# Fitting a nanobody to a bacterial PilZ domain

How do you hold on to a surface where greasy and charged side chains lie side by side? That is the problem at this site on a bacterial PilZ domain-containing protein, a patch of beta strands bordered by loops. Covering a nonpolar group is usually favorable, but any polar group that loses its water needs a new partner.

Here is the target: MSQERRIYPRAKMKWPVIVKTDEGSMDGVTSDVTPNGVFIHCQKPLRLNMVFEMAISIPNSEHSITAKAEVVWSNRWGPDDEISPRGMGVRFVNISSEARKFIARAAMNNLKSKEVAPELLQTLQTLVIEIDETKSQAA

And here is our starting nanobody: QVQLQESGGGLVQAGGSLRLSCAASGNISSSDSMGWYRQAPGKEREFVAAIIPEFGNLYADSVKGRFTISRDNAKNTVYLQMNSLKPEDTAVYYCASPDPDYWGQGTQVTVSS

Predicted complex (target, then binder):
């Protein structure tokens, strides 16, 4: 069966990110987080279609999420400030199931106190269930 | 090559509305991200709104709730519906592809008080 792309609700979470390329690394901060990708505020957004490795630092945790991502949107224009920051939207092209599950749970917790349609929250719960079922079969 | 043509600008009173259009020609996928930027005299070009298939619609904080971006894939056209316009919205508005390698020529929006 081919995998279909789901649309998940976006959770506003500010997680520090290190963007790694062949030319070095750059710091950034997430703003929109989903199990499929993130928007990263950063001073020198990468160009469209670049594939790169990233590490997200989780507050109050020694663990980080590592992923390979592809740039699908890059805003290199305008003032570099907190109100209209430069940044890039990226989709995950390689990320562990455990990291995706963690993101889904974090997004659900973030969105619980907001007026988000229950159907959108259910997409996140469905992903967690699917990942858990796959791990049970592998065990 | 891709060519972008903006239209729909003009003079409008504060509180009014305008709808901008961006027609794309050339080999551009209907799944590609598209966006709107603007530049006021003496200021840097700034982001306004984008349609990004993986993330949905994004808006600058200054226009959120007043502007709506949409797309008609059959016409290969992106729209910016601008409501509750303010004099601060006065600028040349540009349509752009992702990581803008292609810009339109711009369309002037002037909002009088």
């Amino acid at each position: 069966m081919s995998q279909e792309r789901r649309i998940y609700p976006r959770a506003k979470m500010k997680w520090p990110v290190i963007v790694k390329t062949d030319e070095g690394s750059m710091d950034g901060v997430t703003s929109d987080v989903t199990p499929n990708g993130v928007f990263i505020h950063c001073q020198k957004p990468l160009r469209l279609n670049m594939v790169f490795e990233m590490a997200i630092s989780i507050p109050n945790s020694e663990h980080s999420i590592t992923a390979k991502a592809e740039v699908v949107w890059s805003n290199r224009w305008g003032p570099d400030d907190e109100i209209s920051p430069r940044g890039m939207g990226v989709r995950f092209v390689n990320i562990s199931s455990e990291a995706r599950k963690f993101i889904a749970r974090a997004a659900m917790n973030n969105l619980k106190s907001k007026e988000v349609a229950p159907e959108l929250l259910q997409t996140l719960q469905t992903l967690v269930i699917e990942i858990d079922e796959t791990k049970s079969q592998a065990a | 090559q891709v060519q972008l043509q903006e239209s729909g600008g003009g003079l409008v009173q504060a509180g009014g509305s305008l709808r901008l259009s961006c027609a794309a020609s050339g080999n551009i996928s209907s799944s590609d991200s598209m966006g709107w930027y603007r530049q006021a005299p003496g200021k840097e070009r700034e982001f306004v709104a984008a349609i990004i298939p993986e993330f949905g619609n994004l808006y600058a904080d200054s226009v959120k709730g007043r502007f709506t971006i949409s797309r008609d894939n059959a016409k290969n056209t992106v729209y910016l519906q601008m409501n509750s316009l303010k004099p601060e919205d006065t600028a040349v508005y540009y349509c752009a592809s992702p990581d803008p390698d292609y810009w339109g020529q711009g369309t002037q929006v002037t909002v009088s008080s």

Every structure and outcome we discuss is computed, and none comes from a binding measurement. Residues are numbered sequentially along each chain, without an antibody numbering scheme. We compare each variant with the parent sequence, meaning the best design so far. At the outset, that is a nanobody with no reliably modelled position on the target.

## 1. Gly35 to Leu and Pro98 to His

We begin with Gly35 to Leu in the binder's CDR1 and Pro98 to His in CDR3, and predicted binding is weaker. Both edits add bulk, but neither design settles convincingly on the target, so we have no contacts to explain the result. The parent sequence stays.

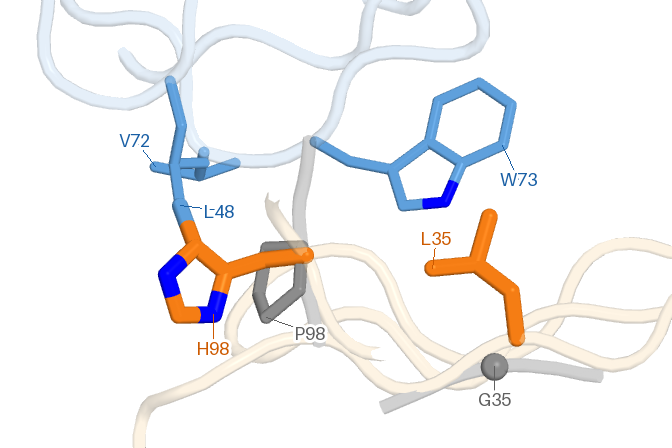
Gly35 to Leu and Pro98 to His near the target's Leu48, Val72 and Trp73, with old side chains gray, new ones orange and target residues blue. Throughout, dashed lines are the polar contacts of just the one model drawn; the discussion ignores those that don't recur across predictions.

## 2. Ala50 to Ile and Phe55 to Trp

In CDR2, Ala50 to Ile together with Phe55 to Trp is expected to hurt. Two hydrophobic side chains grow larger, yet the placement remains uncertain. We cannot tell which edit is responsible, and we keep neither.

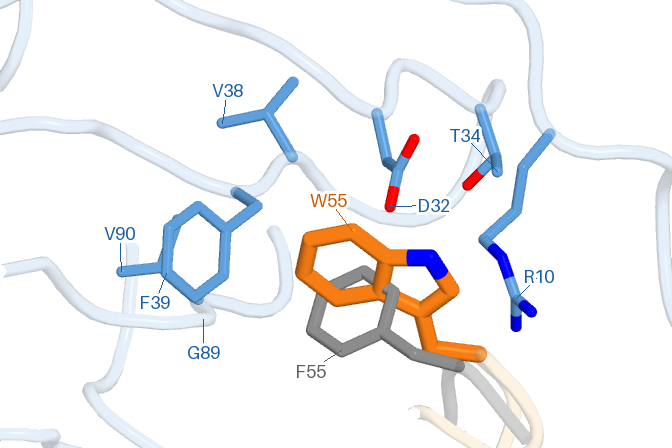
Phe55 to Trp, with target residues including Arg10, Val38, Phe39 and Val90.

## 3. Gly35 to Trp and Pro100 to Leu

Pairing Gly35 to Trp in CDR1 with Pro100 to Leu in CDR3 is predicted to impair binding. Again we add nonpolar surface, and again there is no trustworthy interface to interpret. We are still working from the starting sequence.

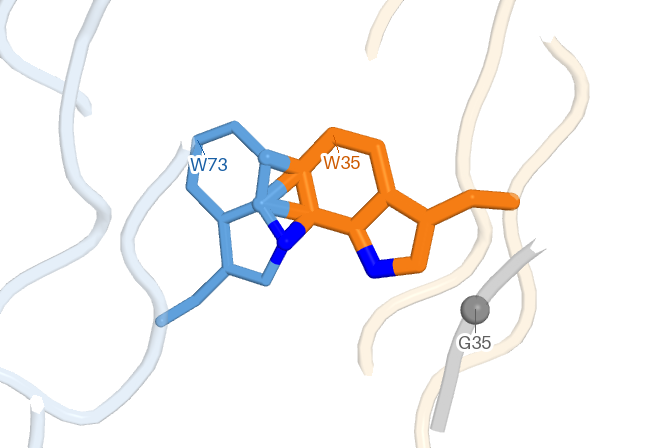
Gly35 to Trp beside the target's Trp73.

## 4. Pro98 to Gly

With Pro98 to Gly alone, predicted binding is stronger. We now have a credible complex, in which the binder's Gly98 makes a backbone-to-backbone hydrogen bond with the target's Ser74. Proline has no amide hydrogen and restricts the chain, whereas glycine has that hydrogen and bends freely. Either difference could help CDR3 meet the target's strand. This variant becomes the parent sequence.

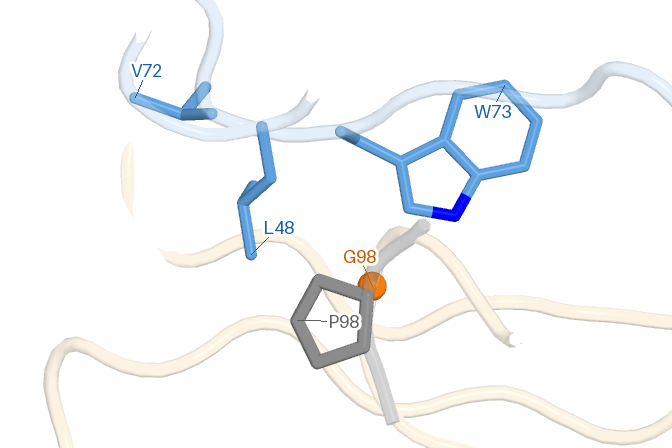
Pro98 to Gly near the target's Leu48, Val72 and Trp73.

## 5. Asp99 to Gly

Next door in CDR3, Asp99 to Gly is predicted to diminish binding sharply. In the parent sequence, the aspartate forms salt bridges with the target's Arg47 and Arg76, hydrogen-bonds to the Leu48 backbone, and rests against Arg47, Leu48 and Ser74. Glycine has no side chain to do these jobs, which may be why the complex is no longer well defined. Asp99 stays.

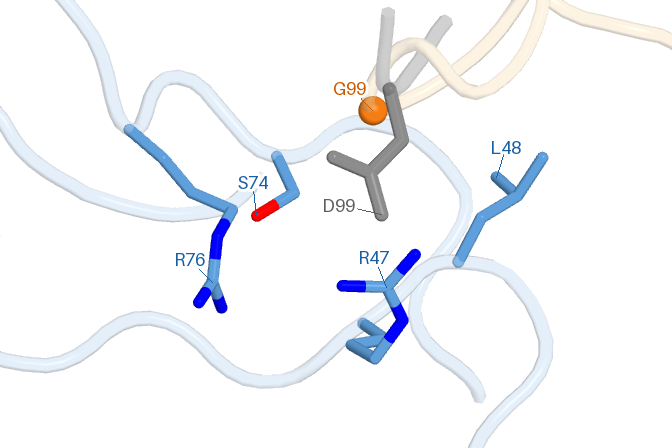
Asp99 to Gly, with the target's Arg47, Leu48, Ser74 and Arg76.

## 6. Phe55 to Met and Gly98 to Glu

For Phe55 to Met combined with Gly98 to Glu, the predicted effect is strongly negative. The binder's Phe55 lies against the target's Arg10, Gly37, Val38, Val72, Gly89 and Val90, a largely nonpolar patch, while Gly98 bonds to Ser74. The variant disturbs both places and loses its reliable placement. We cannot divide the blame, and we discard both edits.

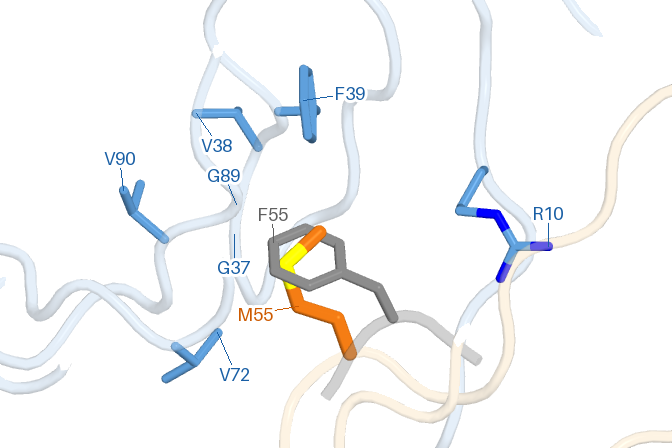
Phe55 to Met among target residues including Arg10, Val38, Val72 and Val90.

## 7. Asp99 to Tyr

Asp99 to Tyr is expected to hurt a great deal. Tyrosine offers a ring and a hydroxyl, but no negative charge for the target's Arg47 and Arg76, and no dependable complex emerges. Since both smaller and larger replacements fare badly, the carboxylate probably matters in this parent sequence, and we retain it.

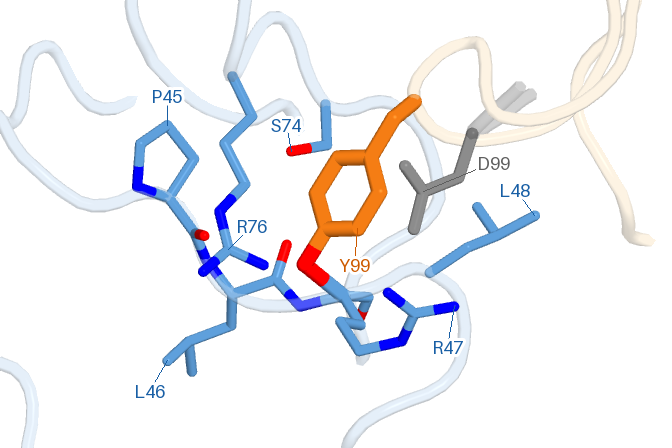
Asp99 to Tyr, with target residues including Arg47, Leu48 and Arg76.

## 8. Phe55 to Ala and Gly98 to Leu

When we make Phe55 to Ala and Gly98 to Leu, predicted binding is much weaker. Alanine removes the ring covering the target's nonpolar patch, and leucine adds bulk beside the backbone bond to Ser74. Either could explain why the model no longer places the nanobody with confidence. Neither is carried forward.

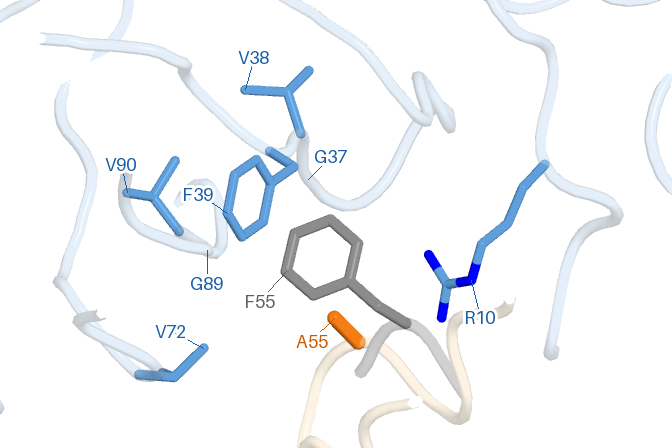
Phe55 to Ala, with target residues including Gly37, Val38, Val72 and Val90.

## 9. Gly98 to Ser

Gly98 to Ser, on its own, is predicted to impair binding severely. Serine has the same backbone groups available for the target's Ser74, yet the complex becomes uncertain. Perhaps there is no room for a side chain, or the loop needs a shape that favors glycine. Either would fit every replacement tried here, and it means the two paired variants with Gly98 edits say little about position 55. We keep glycine.

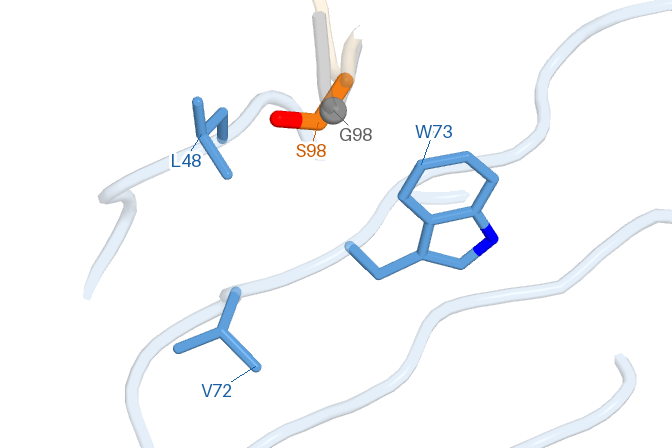
Gly98 to Ser near the target's Leu48, Val72 and Trp73.

## 10. Ser33 to Lys

Moving to CDR1, Ser33 to Lys has a large negative predicted effect. The binder's serine hydrogen-bonds to the backbone of the target's Val72 and nestles against Trp73. A long, charged lysine is probably a poor fit for so close an approach, and the variant has no convincing placement. The parent sequence is unchanged.

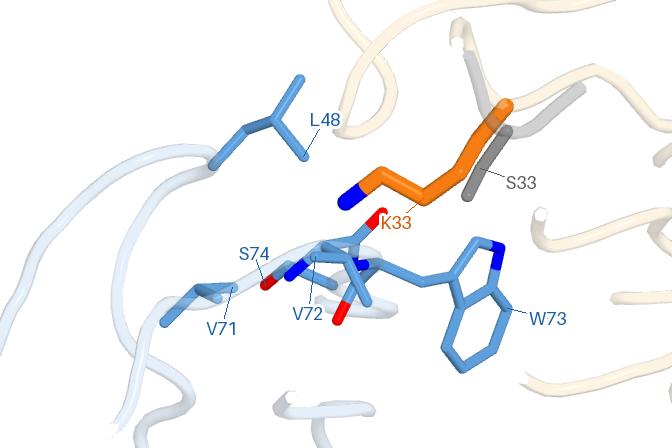
Ser33 to Lys, with the variant laid onto the earlier design's pose near the target's Val72, Trp73 and Ser74.

## 11. Leu58 to Ala

Leu58 to Ala in CDR2 leaves predicted binding about the same. The leucine leans on the target's Trp73, whereas alanine only grazes Arg10. Elsewhere, the binder's Glu44 picks up contact with the target's Pro79. That may compensate, or the leucine may simply contribute little. The edit is not adopted.

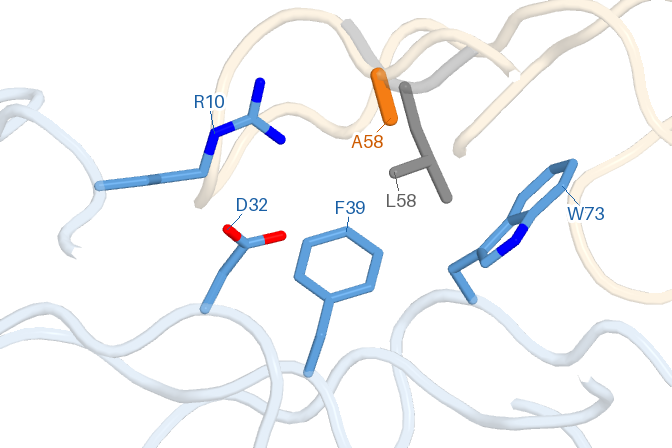
Leu58 to Ala, with the target's Arg10, Asp32, Phe39 and Trp73.

## 12. Phe55 to Tyr

With Phe55 to Tyr, predicted binding is far weaker. A single added hydroxyl is enough to leave the complex poorly defined. The phenylalanine sits against target residues including Val38, Val72 and Val90, so a plausible reading is that the hydroxyl is crowded or buried without a partner. We stay with the parent sequence.

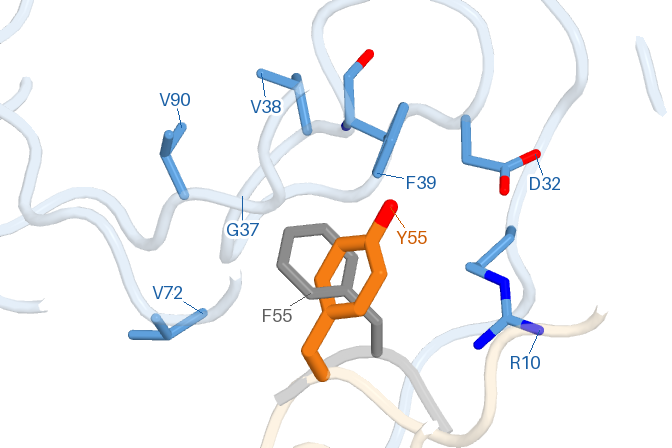
Phe55 to Tyr among target residues including Gly37, Val38, Val72 and Val90.

## 13. Glu54 to Asp and Pro100 to Gln

Together, Glu54 to Asp in CDR2 and Pro100 to Gln in CDR3 are predicted to improve binding. The glutamate merely touches the target's Val72 and Arg91, while the shorter aspartate forms salt bridges with Arg5 and Arg91. The binder's Pro100 rests on the target's Trp77 and bonds through its own backbone to Arg76 and Trp77. Glutamine, with its side-chain amide, hydrogen-bonds to the backbone of Ser74, Arg76, Trp77 and Gly78, and contacts the last two closely.

The binder's framework joins in, with Tyr37 meeting the target's Pro79 and Phe47 meeting Ile83 and Ser84. Meanwhile the binder's Asp99 gives up its Arg47 salt bridge and its packing with Arg47 and Ser74. The new polar pairings may outweigh those losses, though we cannot credit either edit alone. Both enter the parent sequence.

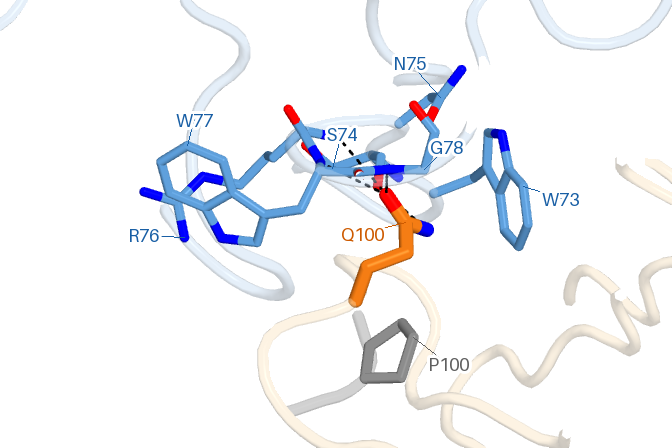
Pro100 to Gln, with target residues including Ser74, Arg76, Trp77 and Gly78.

## 14. Phe55 to Leu and Leu58 to Trp

Phe55 to Leu with Leu58 to Trp is expected to help. Leucine preserves the backbone hydrogen bond that position 55 now makes to the target's Arg10, and touches Gly37, Val72 and Gly89, relinquishing Val38, Phe39 and Val90. At position 58, a leucine that by now only brushes the target's Arg10 and Ile83 becomes a tryptophan lying against Arg10, Asp32 and Phe39.

The binder's Asp54 also gains a backbone hydrogen bond to the target's Asn36. In exchange, we lose the binder's Tyr37 contact with Pro79, its Asp99 bond to Leu48 and its Gln100 bond to Gly78. An indole suits an arginine's flat, charged end, and the smaller Leu55 may make room for it, but the edits are not tested separately. We carry both forward.

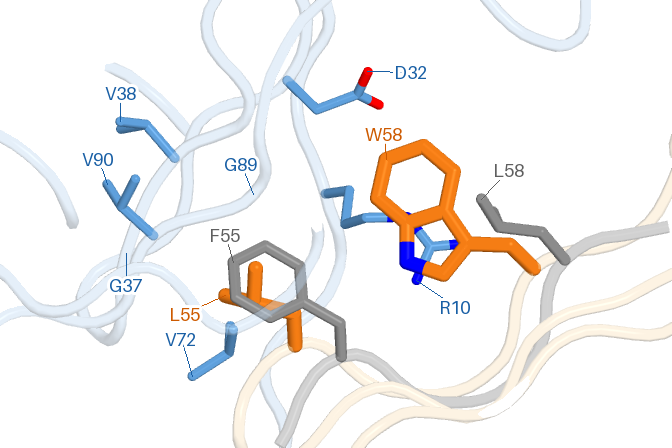
Phe55 to Leu and Leu58 to Trp, with target residues including Arg10, Asp32, Gly37 and Val72.

## 15. Pro53 to Leu

Pro53 to Leu, also in CDR2, is predicted to boost binding. Proline scarcely reaches the target's Val72, while leucine settles against both Val72 and Arg91. The binder's Ile52 and Leu55 lose their own Val72 contacts, so the new side chain seems to take over that job, perhaps helped by a freer backbone. We keep the edit.

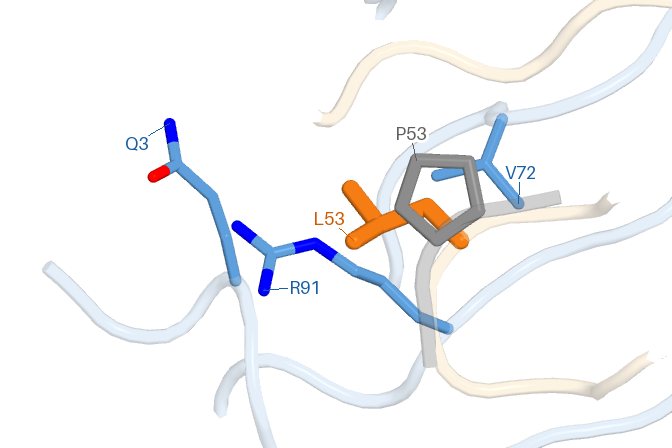
Pro53 to Leu, with the target's Gln3, Val72 and Arg91.

## What this target wants from a binder

The best design carries Leu53, Asp54, Leu55, Trp58, Gly98 and Gln100. Its modelled interface is confident, and its predicted binding is far stronger than at the start.

Here is its sequence: QVQLQESGGGLVQAGGSLRLSCAASGNISSSDSMGWYRQAPGKEREFVAAIILDLGNWYADSVKGRFTISRDNAKNTVYLQMNSLKPEDTAVYYCASGDQDYWGQGTQVTVSS

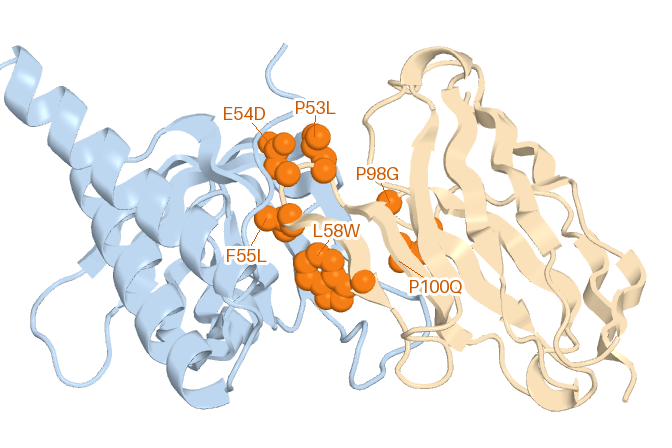
The final complex, with the target pale blue, the binder pale orange and side chains that differ from the start as orange spheres.

The predictions favor a close approach to the target's strand from Val72 to Ser74. That means glycine at binder position 98 for the backbone bond to Ser74, and a small hydrogen-bonding residue at 33 for the Val72 backbone. The binder's Ser33, Phe47, Ala50 and Ile52 gather around the target's Trp73.

In CDR2, they favor leucine at 53 against the target's Val72 and Arg91, and aspartate at 54 between Arg5 and Arg91. A nonpolar residue at 55 covers the target's Gly37 and Gly89, and a broad aromatic at 58 meets Arg10 and Asp32, with backbone bonds to Arg10 from binder positions 55 and 57. The evidence for Asp54, Leu55 and Trp58 comes from paired edits, as does that for Gln100, whose contacts do not persist in the final model. Asp99 looks worth keeping, although by the end it only rests against the target's Leu48.

Finally, the predictions argue against any side chain at binder position 98, lysine at 33, tyrosine at 55, and glycine or tyrosine at 99.